Antibody substitutions against a Bacteroidota nucleotidyltransferase domain-containing protein

Target, a nucleotidyltransferase domain-containing protein from Bacteroidota: MRDLILDKKHIDALCQEHKVENLYLFGSVLSENYNDSSDIDILVKFSPMDLYDYFDNYLSLKDALSQYFGKEVDLVEVQALKNPILIQSINTNKYQIYGRKNPEILV

Starting antibody Fv, with heavy (HC) and light (LC) chains each numbered sequentially: VH: QITLKESGPTLVKPTQTLTLTCTFSGFSLDLVAVSISWIRQPPGKALEWLASIDMFDDEKYNPSLKSRLTVTKDTSKNQVVLTMTNMDPVDTATYYCARALMKTFFYWGQGTLVTVSS VL: DIQMTQSPSSLSTSVGDRVTITCRASQDINDKLAWYQQKPGKAPKLLIYDASTLRSGVASRFSGSGSGTDFTFTISSLQPEDVATYFCQQALPYSMTFGQGTKLEIK

A model of the two together, with the target as the first chain:
């Protein structure tokens, strides 16, 4: 099973509701090894928001994406990436599904 | 089953505009994270990537040919259309449409030979 | 533009022989390299992507290796149906370029 179904309108609505600046797929979902038992790896960058709202917003987005895909979602925040080798791997193997198209430099 | 098929004229005169249509089945370009690309191959020569379009209407073009190329999609018809202006005999090639995942082409159409001559 | 240079340009060998084809990129492409087989009058067929990952359904006698700028494609034991032109392709995000191909024939 090789195709992940993405409804652009639904993804846009979820991202707007959760103050998402950029959303990307990465990992096995972008390979022919993707199957029904695979988790979905998603990288998120949020727009600025109140720190008190941040954790609840993250959990709400994670839950909404899991419900939408009907599968477990591994939601990774851009600012949580620390390993330069992992950052480089994701930068060469990611697909943007929401936000403005521009060169991305992960920190 | 995923299939792609190219259609359009097989003979074009120099300076004319070429329009090619890729008709595909087995997926919807609005619903999957793949792209459709146009790639050409002059007889006996290397393949050359021309243009791509994805589910978000993001268009990419070969920089050396960008001023001559336009790619569009009509997802209600499962079609992607390439337009190439100011055709020249050096543009004689087999033109393929192909479906890519992460810039690698897993599915190809059969190709259509386009000859540019007077 | 990233130039892809293949060697040799043509090769004639016997059924059962080991075949080796090389591809060199003009700059570092990490592991973003694919290998295709093309028979006369037919569309290319993807065999290997990400330098060494065999496409599902491709025979195990085909393999790939390398990273950076130097890549190798191998057929461990040549079969009659392997007569074709083989070419590499770099798959970096901003452009895609192809090698000029290696024509493989049986003696």
């Amino acid at each position: 099973m090789r195709d992940l179904i993405l409804d652009k309108k639904h993804i846009d609505a979820l991202c707007q509701e959760h103050k998402v600046e950029n959303l990307y797929l990465f990992g096995s979902v972008l390979s022919e090894n993707y199957n029904d038992s695979s988790d979905i790896d998603i990288l998120v960058k949020f727009s600025p928001m109140d720190l008190y709202d941040y954790f609840d917003n993250y959990l709400s987005l994670k839950d909404a994406l899991s419900q939408y895909f009907g599968k477990e979602v591994d939601l990774v925040e851009v600012q949580a990436l620390k390993n330069p080798i992992l950052i480089q791997s994701i930068n060469t193997n990611k697909y943007q599904i929401y936000g403005r198209k521009n060169p991305e430099i992960l920190v | 089953q995923i299939t792609l098929k190219e259609s359009g004229p097989t003979l074009v005169k120099p300076t004319q505009t070429l329009t090619l249509t890729c008709t595909f089945s087995g997926f919807s370009l609005d619903l999957v994270a793949v792209s459709i690309s146009w790639i050409r191959q002059p007889p006996g020569k290397a393949l050359e990537w021309l243009a791509s379009i994805d589910m978000f209407d993001d268009e990419k073009y070969n920089p050396s040919l960008k001023s001559r190329l336009t790619v569009t999609k009509d997802t209600s018809k499962n079609q992607v259309v390439l337009t190439m202006t100011n055709m020249d005999p050096v543009d004689t090639a087999t033109y393929y449409c192909a479906r890519a995942l992460m810039k690698t082409f897993f599915y190809w159409g059969q190709g259509t030979l386009v000859t540019v001559s007077s | 533009d990233i130039q892809m240079t293949q060697s040799p340009s043509s090769l004639s060998t016997s059924v059962g022989d080991r075949v080796t084809i090389t591809c060199r990129a003009s700059q570092d492409i990490n592991d973003k390299l694919a290998w295709y087989q093309q028979k006369p009058g037919k569309a290319p067929k993807l065999l290997i992507y990400d330098a060494s990952t065999l496409r599902s359904g491709v025979a195990s006698r085909f393999s790939g290796s390398g990273s950076g700028t130097d890549f190798t494609f191998t057929i461990s034991s040549l079969q009659p149906e392997d007569v074709a032109t083989y070419f590499c392709q770099q798959a970096l995000p901003y452009s895609m370029t192809f090698g000029q191909g290696t024509k493989l024939e049986i003696k």

All structures and outcomes here are computed predictions, not measurements.

1. Q: True or false: the HC F27H/M102F variant and the starting design are predicted to bind the target about equally? A: False; the variant is predicted to bind worse and is dropped. HC F27 in CDR-H1 only grazes target D3, while HC M102 in CDR-H3 rests against target L30, N93 and K94. The variant cannot be placed reliably, so its contacts are unknown. A rigid ring may fit poorly where flexible methionine sits, but either substitution could be responsible.

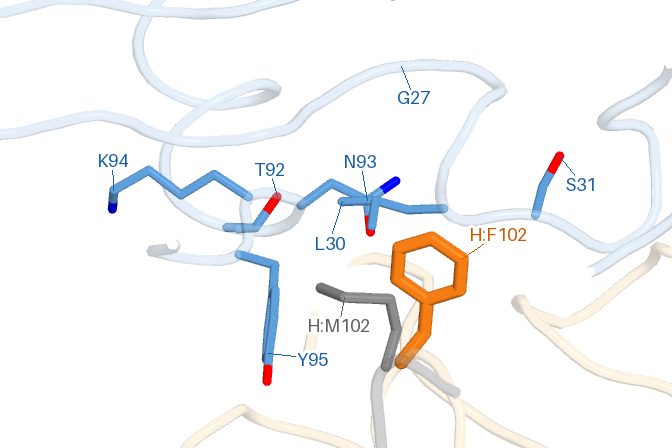
HC M102F overlaid on the earlier design's pose near target L30, N93 and K94, with the old side chain gray, the new one orange and target residues blue. These views use one predicted model apiece and draw its polar contacts as dashes; the description keeps to bonds found in a majority of the models.

2. Q: Does HC L31T/M55Q do anything to predicted binding? A: Yes, it weakens it, and the starting design stays. HC L31 in CDR-H1 makes a backbone-to-backbone hydrogen bond with target L6, and HC M55 in CDR-H2 packs against that same leucine. No trustworthy pose emerges for the variant. Polar glutamine may be a poor neighbour for leucine, though its effect is not tested alone.

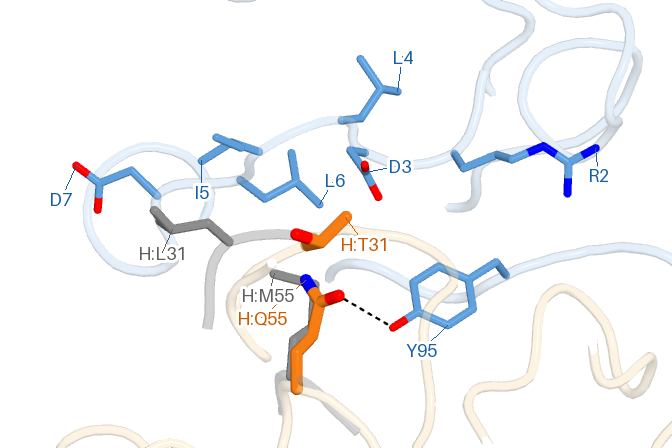
HC L31T/M55Q with target D3, L4, L6 and Y95.

3. Q: In predicted binding, is HC L31T with LC M96L an improvement or a regression over the starting design? A: An improvement, and both substitutions are carried forward. HC T31 keeps the backbone bond to target L6. Nearby, HC A33 gains a backbone hydrogen bond and packing with target L4, and HC F56 gains contact with target L6. LC position 96 in CDR-L3 has no steady contact before or after. Either substitution may help by settling the loops. Since threonine is acceptable here, HC M55Q looks the likelier liability in round 2.

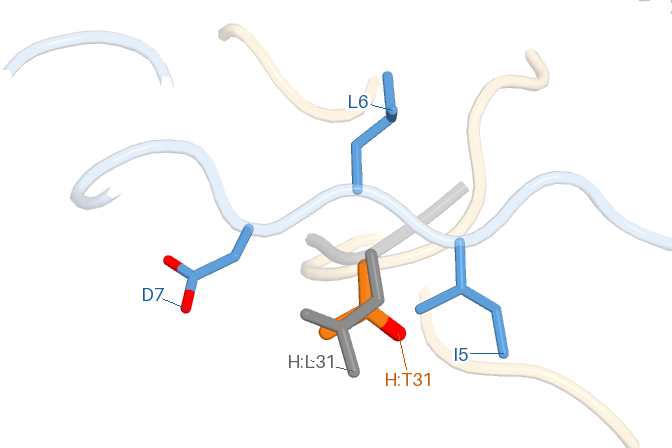
HC L31T beside target I5, L6 and D7.

4. Q: Does LC K32Q/Y94V strengthen predicted binding? A: No, it stays about the same, and the pair is not kept. In CDR-L1, glutamine lies against target T92 as lysine does, which suggests that this contact needs reach more than charge. In CDR-L3, valine gives up tyrosine's packing on target P103 and its hydrogen bond to that residue's backbone. LC N30 also loses a hydrogen bond to target T92. The contacts do not explain why these losses cost so little.

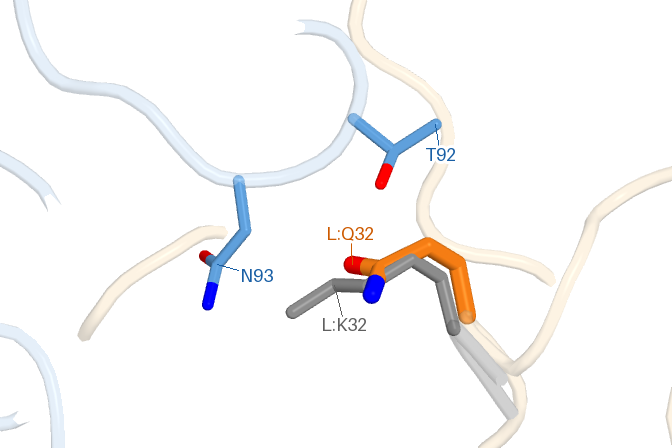
LC K32Q beside target T92 and N93.

5. Q: Is predicted binding diminished by HC M102D with LC N30R? A: Yes, greatly, and both are discarded. HC M102 packs against target L30, N93 and K94, while LC N30 in CDR-L1 touches target Q88 and hydrogen-bonds to T92. The variant's position is too uncertain to read new contacts. Burying a short, charged aspartate beside a leucine is plausibly costly, although the bulky arginine may contribute.

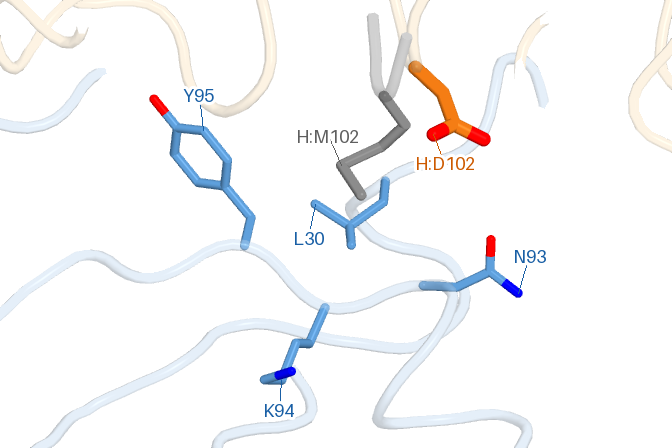
HC M102D with target L30, N93, K94 and Y95.

6. Q: True or false: the LC N30I/K32S variant and the best design so far are expected to bind about equally? A: False; the variant is expected to bind better and becomes the best design so far. LC I30 trades asparagine's hydrogen bond for packing against both Q88 and T92 on a target helix. The short LC S32 hardly reaches target T92. A reasonable inference is that isoleucine's nonpolar contact outweighs what is lost with lysine.

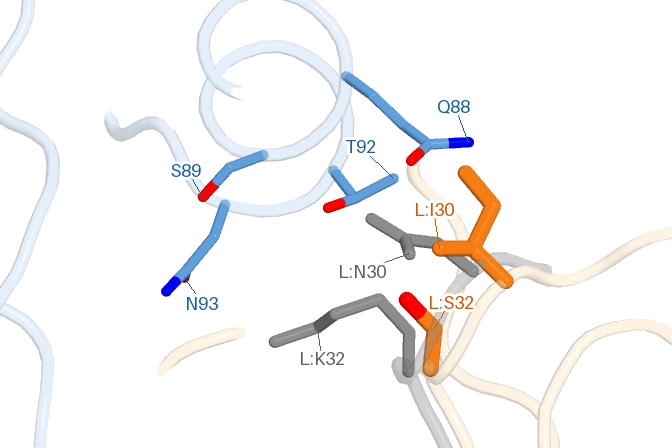
LC N30I/K32S with target Q88, S89, T92 and N93.

7. Q: Does HC M55L with LC S32K affect modelled binding at all? A: Yes, it strengthens it, and both are carried forward. HC M55 touches target L6 and has a backbone hydrogen bond with K8, whereas leucine packs against target Y95, whose ring suits a nonpolar partner. The restored LC K32 again rests on target T92, now alongside LC I30. HC Y107 loses contact with target M1, but the gains appear to outweigh the losses. Neither substitution can take sole credit.

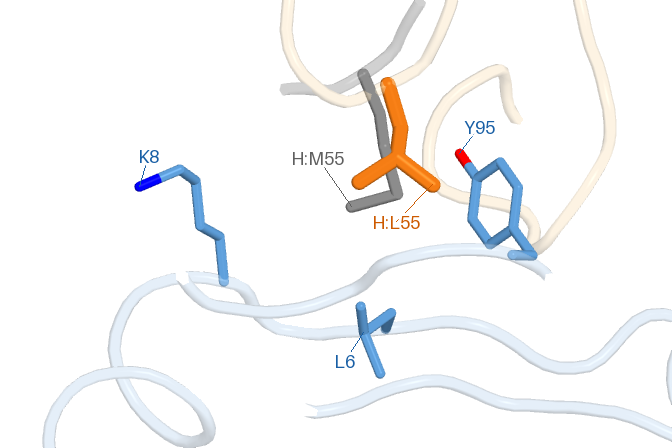
HC M55L with target L6, K8 and Y95.

8. Q: Is HC A33N/F56L a predicted improvement or regression in binding? A: A large regression, so it is dropped. HC A33 in CDR-H1 sits against target Y95, and the ring of HC F56 in CDR-H2 spans target L6, K8, Y95 and I97. The variant has no dependable pose. Leucine probably covers that patch less well, and asparagine may be too large or polar for alanine's place.

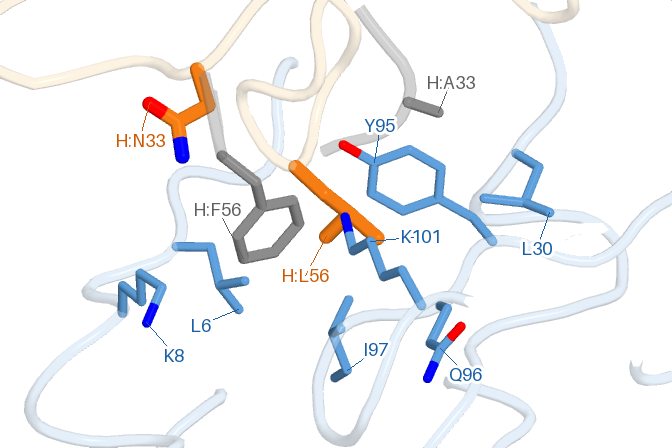
HC A33N/F56L overlaid on the earlier design's pose, with target L6, K8, L30, Y95 and I97.

9. Q: Does HC A33W with LC R55K strengthen predicted binding? A: No, it gets much weaker, and neither is kept. Tryptophan retains alanine's contact with target Y95, adds L4, L6 and L30, and HC D54 gains a hydrogen bond to target Y95. However, the backbone bonds to target L6 and L4 move from HC D30 and V32 to HC T31 and W33, and HC T31 leaves target D3. LC position 55 in CDR-L2 only brushes target E32 either way. The bulky ring may force CDR-H1 into a poorer fit despite its extra contacts.

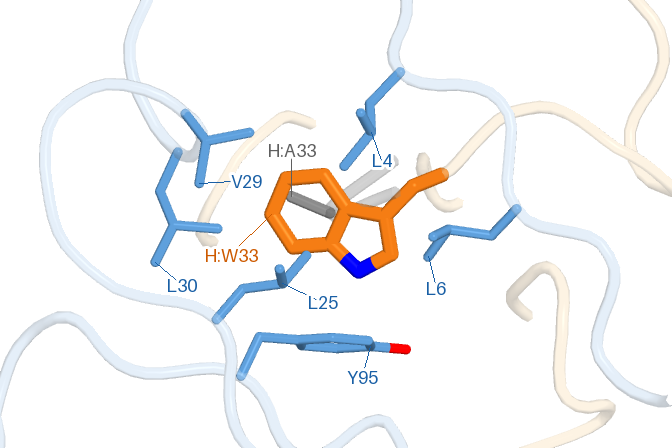
HC A33W, with the old binder overlaid on the new pose, among target L4, L6, L30 and Y95.

10. Q: Is computed binding diminished by HC D58S with LC Y49F? A: Yes, sharply, and the best design so far stands. HC position 58 in CDR-H2 scarcely meets target K101 with either side chain. At LC framework position 49, phenylalanine still packs against target E32 but lacks the hydroxyl for tyrosine's hydrogen bond. HC L55 and M102 also lose contact with target Y95, and HC L101 with target L30. The missing hydroxyl is the most direct explanation, though an indirect effect of HC D58S is possible.

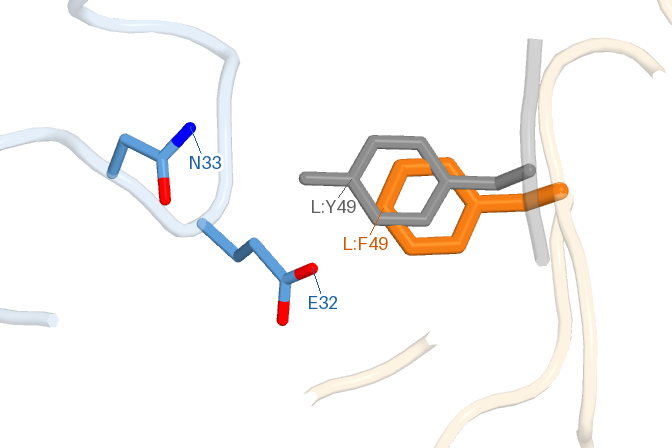
LC Y49F beside target E32 and N33.

11. Q: True or false: HC F106Y with LC S95P is predicted to bind about as well as the best design so far? A: True, and the pair is not adopted. At HC position 106 in CDR-H3, either ring lies against target E32, and the added hydroxyl finds no hydrogen bond to the target. LC position 95 in CDR-L3 makes no lasting contact as serine or proline. The unchanged contacts fit the unchanged outcome.

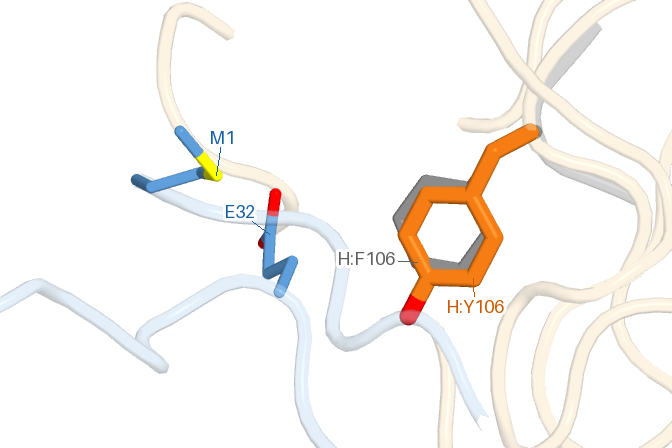
HC F106Y with target M1 and E32.

12. Q: Does HC T31S/L55P make any difference to predicted binding? A: Yes, it weakens it, and the pair is dropped. Serine keeps threonine's contact with target D3 and adds a hydrogen bond, and LC S56 gains one to target E32. Proline, however, only skims target K8 and Y95, where leucine packs against Y95. That lost packing, or proline's constraint on the loop backbone, probably outweighs the new bonds.

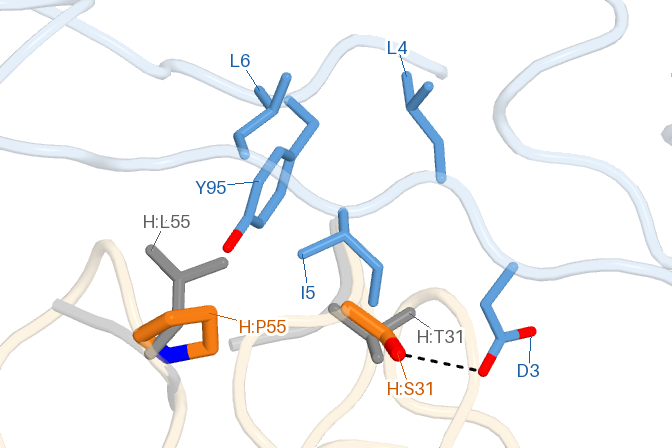
HC T31S/L55P with target D3, L4, L6 and Y95.

13. Q: In modelled binding, is HC A33V with LC K32S an improvement or a regression? A: A large regression, and neither is kept. Valine adds target L30 to alanine's contact with Y95, and HC D54 gains a hydrogen bond to target Y95. Serine loses lysine's hold on target T92. That loss may matter, and so may crowding at HC position 33, since the variants with larger residues there in rounds 8 and 9 also fare badly.

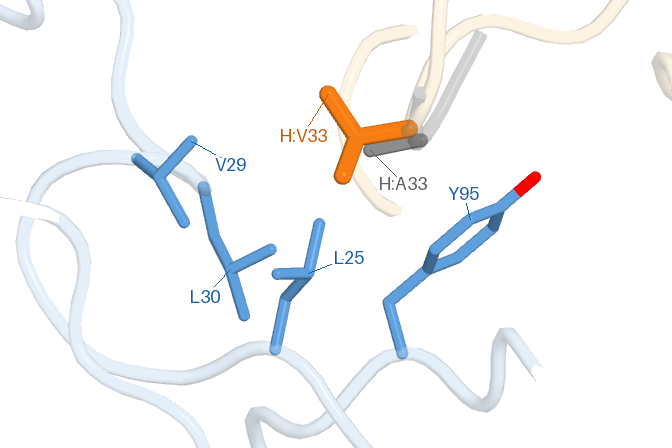
HC A33V with target L25, V29, L30 and Y95.

14. Q: Does HC L101R/T104I strengthen predicted binding? A: No, it stays about level, and the best design so far remains. HC L101 in CDR-H3 touches target M1, L30, S31 and E32. Arginine keeps the last two and forms salt bridges with the acidic target D3 and E32, while HC D54 gains a hydrogen bond to target Y95. Meanwhile, LC Y49 and S56 lose their contacts with target E32. HC position 104 has no steady contact in either form. Arginine seems to take over the glutamate from the light chain for no net gain.

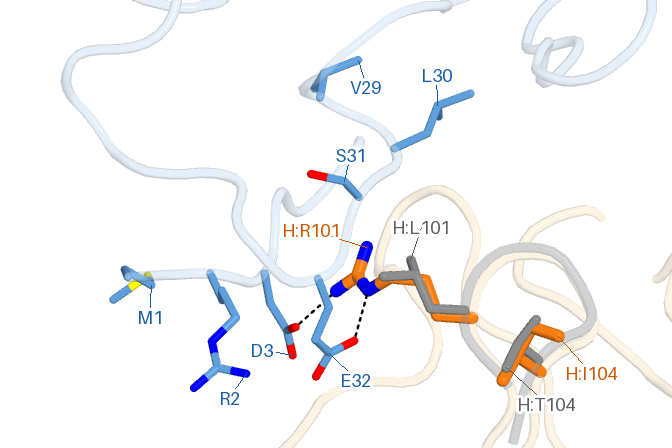
HC L101R/T104I with target M1, D3, L30, S31 and E32.

15. Q: Is predicted binding diminished in the LC I30S/Y49K variant? A: Yes, it is, and the variant is set aside. Serine makes only a glancing contact with target T92, against which isoleucine packs. Lysine might seem a natural partner for target E32, yet it makes no stable contact, so tyrosine's packing and hydrogen bond both go. The backbone bond between LC S56 and target E32 disappears too. New contact between LC Y94 and target P103 apparently cannot compensate.

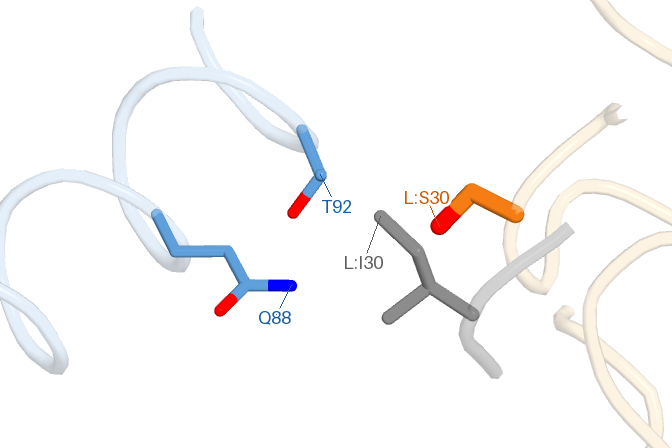
LC I30S beside target Q88 and T92.

16. Q: True or false: HC L101R with LC K32S is expected to bind about as well as the best design so far? A: False; it is expected to bind far worse and is discarded. Arginine again trades leucine's contacts with target M1 and L30 for salt bridges to D3 and E32. LC S32 loses target T92, LC S56 loses its backbone bond with target E32, and LC Y94 gains contact with target P103. The level result in round 14 points toward LC K32S as the cause, although HC T104I could be compensating in that round.

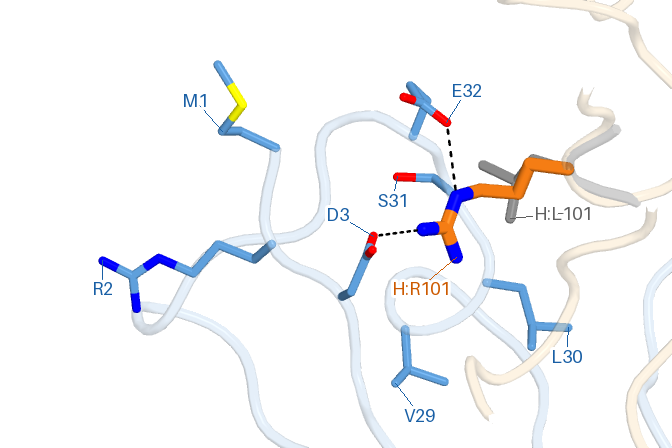
HC L101R with target M1, D3, L30, S31 and E32.

17. Q: Does HC R99F/L101V do anything to predicted binding? A: Yes, it weakens it greatly, and the pair is not kept. HC R99 in CDR-H3 forms a salt bridge with target D3, which phenylalanine cannot make. Valine has less reach than the leucine spanning target M1, L30, S31 and E32. Both losses are plausible causes, but the variant gives no reliable pose to check them against.

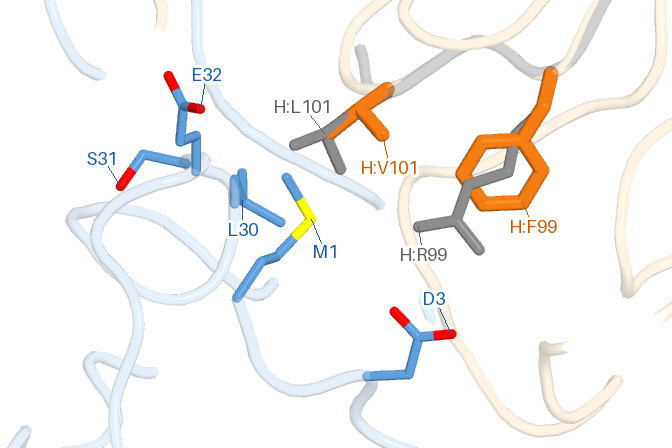
HC R99F/L101V overlaid on the earlier design's pose, with target M1, D3, L30, S31 and E32.

The best design overall comes from round 7 and carries HC L31T/M55L and LC N30I/M96L. It is predicted to bind far better than the start, with moderate confidence in the modelled interface.

Final design: VH: QITLKESGPTLVKPTQTLTLTCTFSGFSLDTVAVSISWIRQPPGKALEWLASIDLFDDEKYNPSLKSRLTVTKDTSKNQVVLTMTNMDPVDTATYYCARALMKTFFYWGQGTLVTVSS VL: DIQMTQSPSSLSTSVGDRVTITCRASQDIIDKLAWYQQKPGKAPKLLIYDASTLRSGVASRFSGSGSGTDFTFTISSLQPEDVATYFCQQALPYSLTFGQGTKLEIK

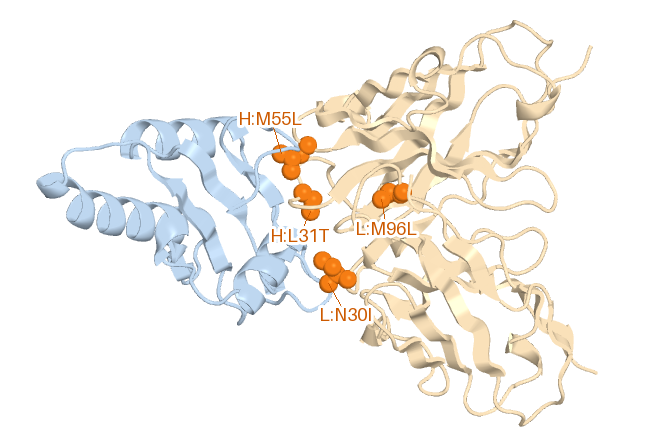
The whole final complex, with the target pale blue, the binder pale orange and side chains that differ from the start as orange spheres.

The predictions favor a binder that combines backbone pairing with well-fitted nonpolar packing, though every round changes two residues, so individual preferences are inferences. HC D30 and V32 pair with the backbone of target L6 and L4, with HC T31 between them against target D3. Around target Y95, L6 and L30, the favored side chains are valine at HC 32, small alanine at HC 33, leucine at HC 55 and 101, an aromatic ring at HC 56 and flexible methionine at HC 102.

The target's acidic residues are best served by HC R99 at D3 and by the ring and hydroxyl of LC Y49 at E32, supported by LC S56 and an aromatic residue at HC 106. At target T92, the predictions favor nonpolar isoleucine at LC 30 and a long side chain such as lysine at LC 32.

They argue against enlarging HC A33, putting glutamine or proline at HC 55, putting aspartate or phenylalanine at HC 102, replacing HC F56, HC R99 or LC Y49, and shortening LC I30 or K32 to serine. Extra contacts and salt bridges bring no predicted benefit in several variants that also lose existing ones, so weigh what a substitution displaces alongside what it adds.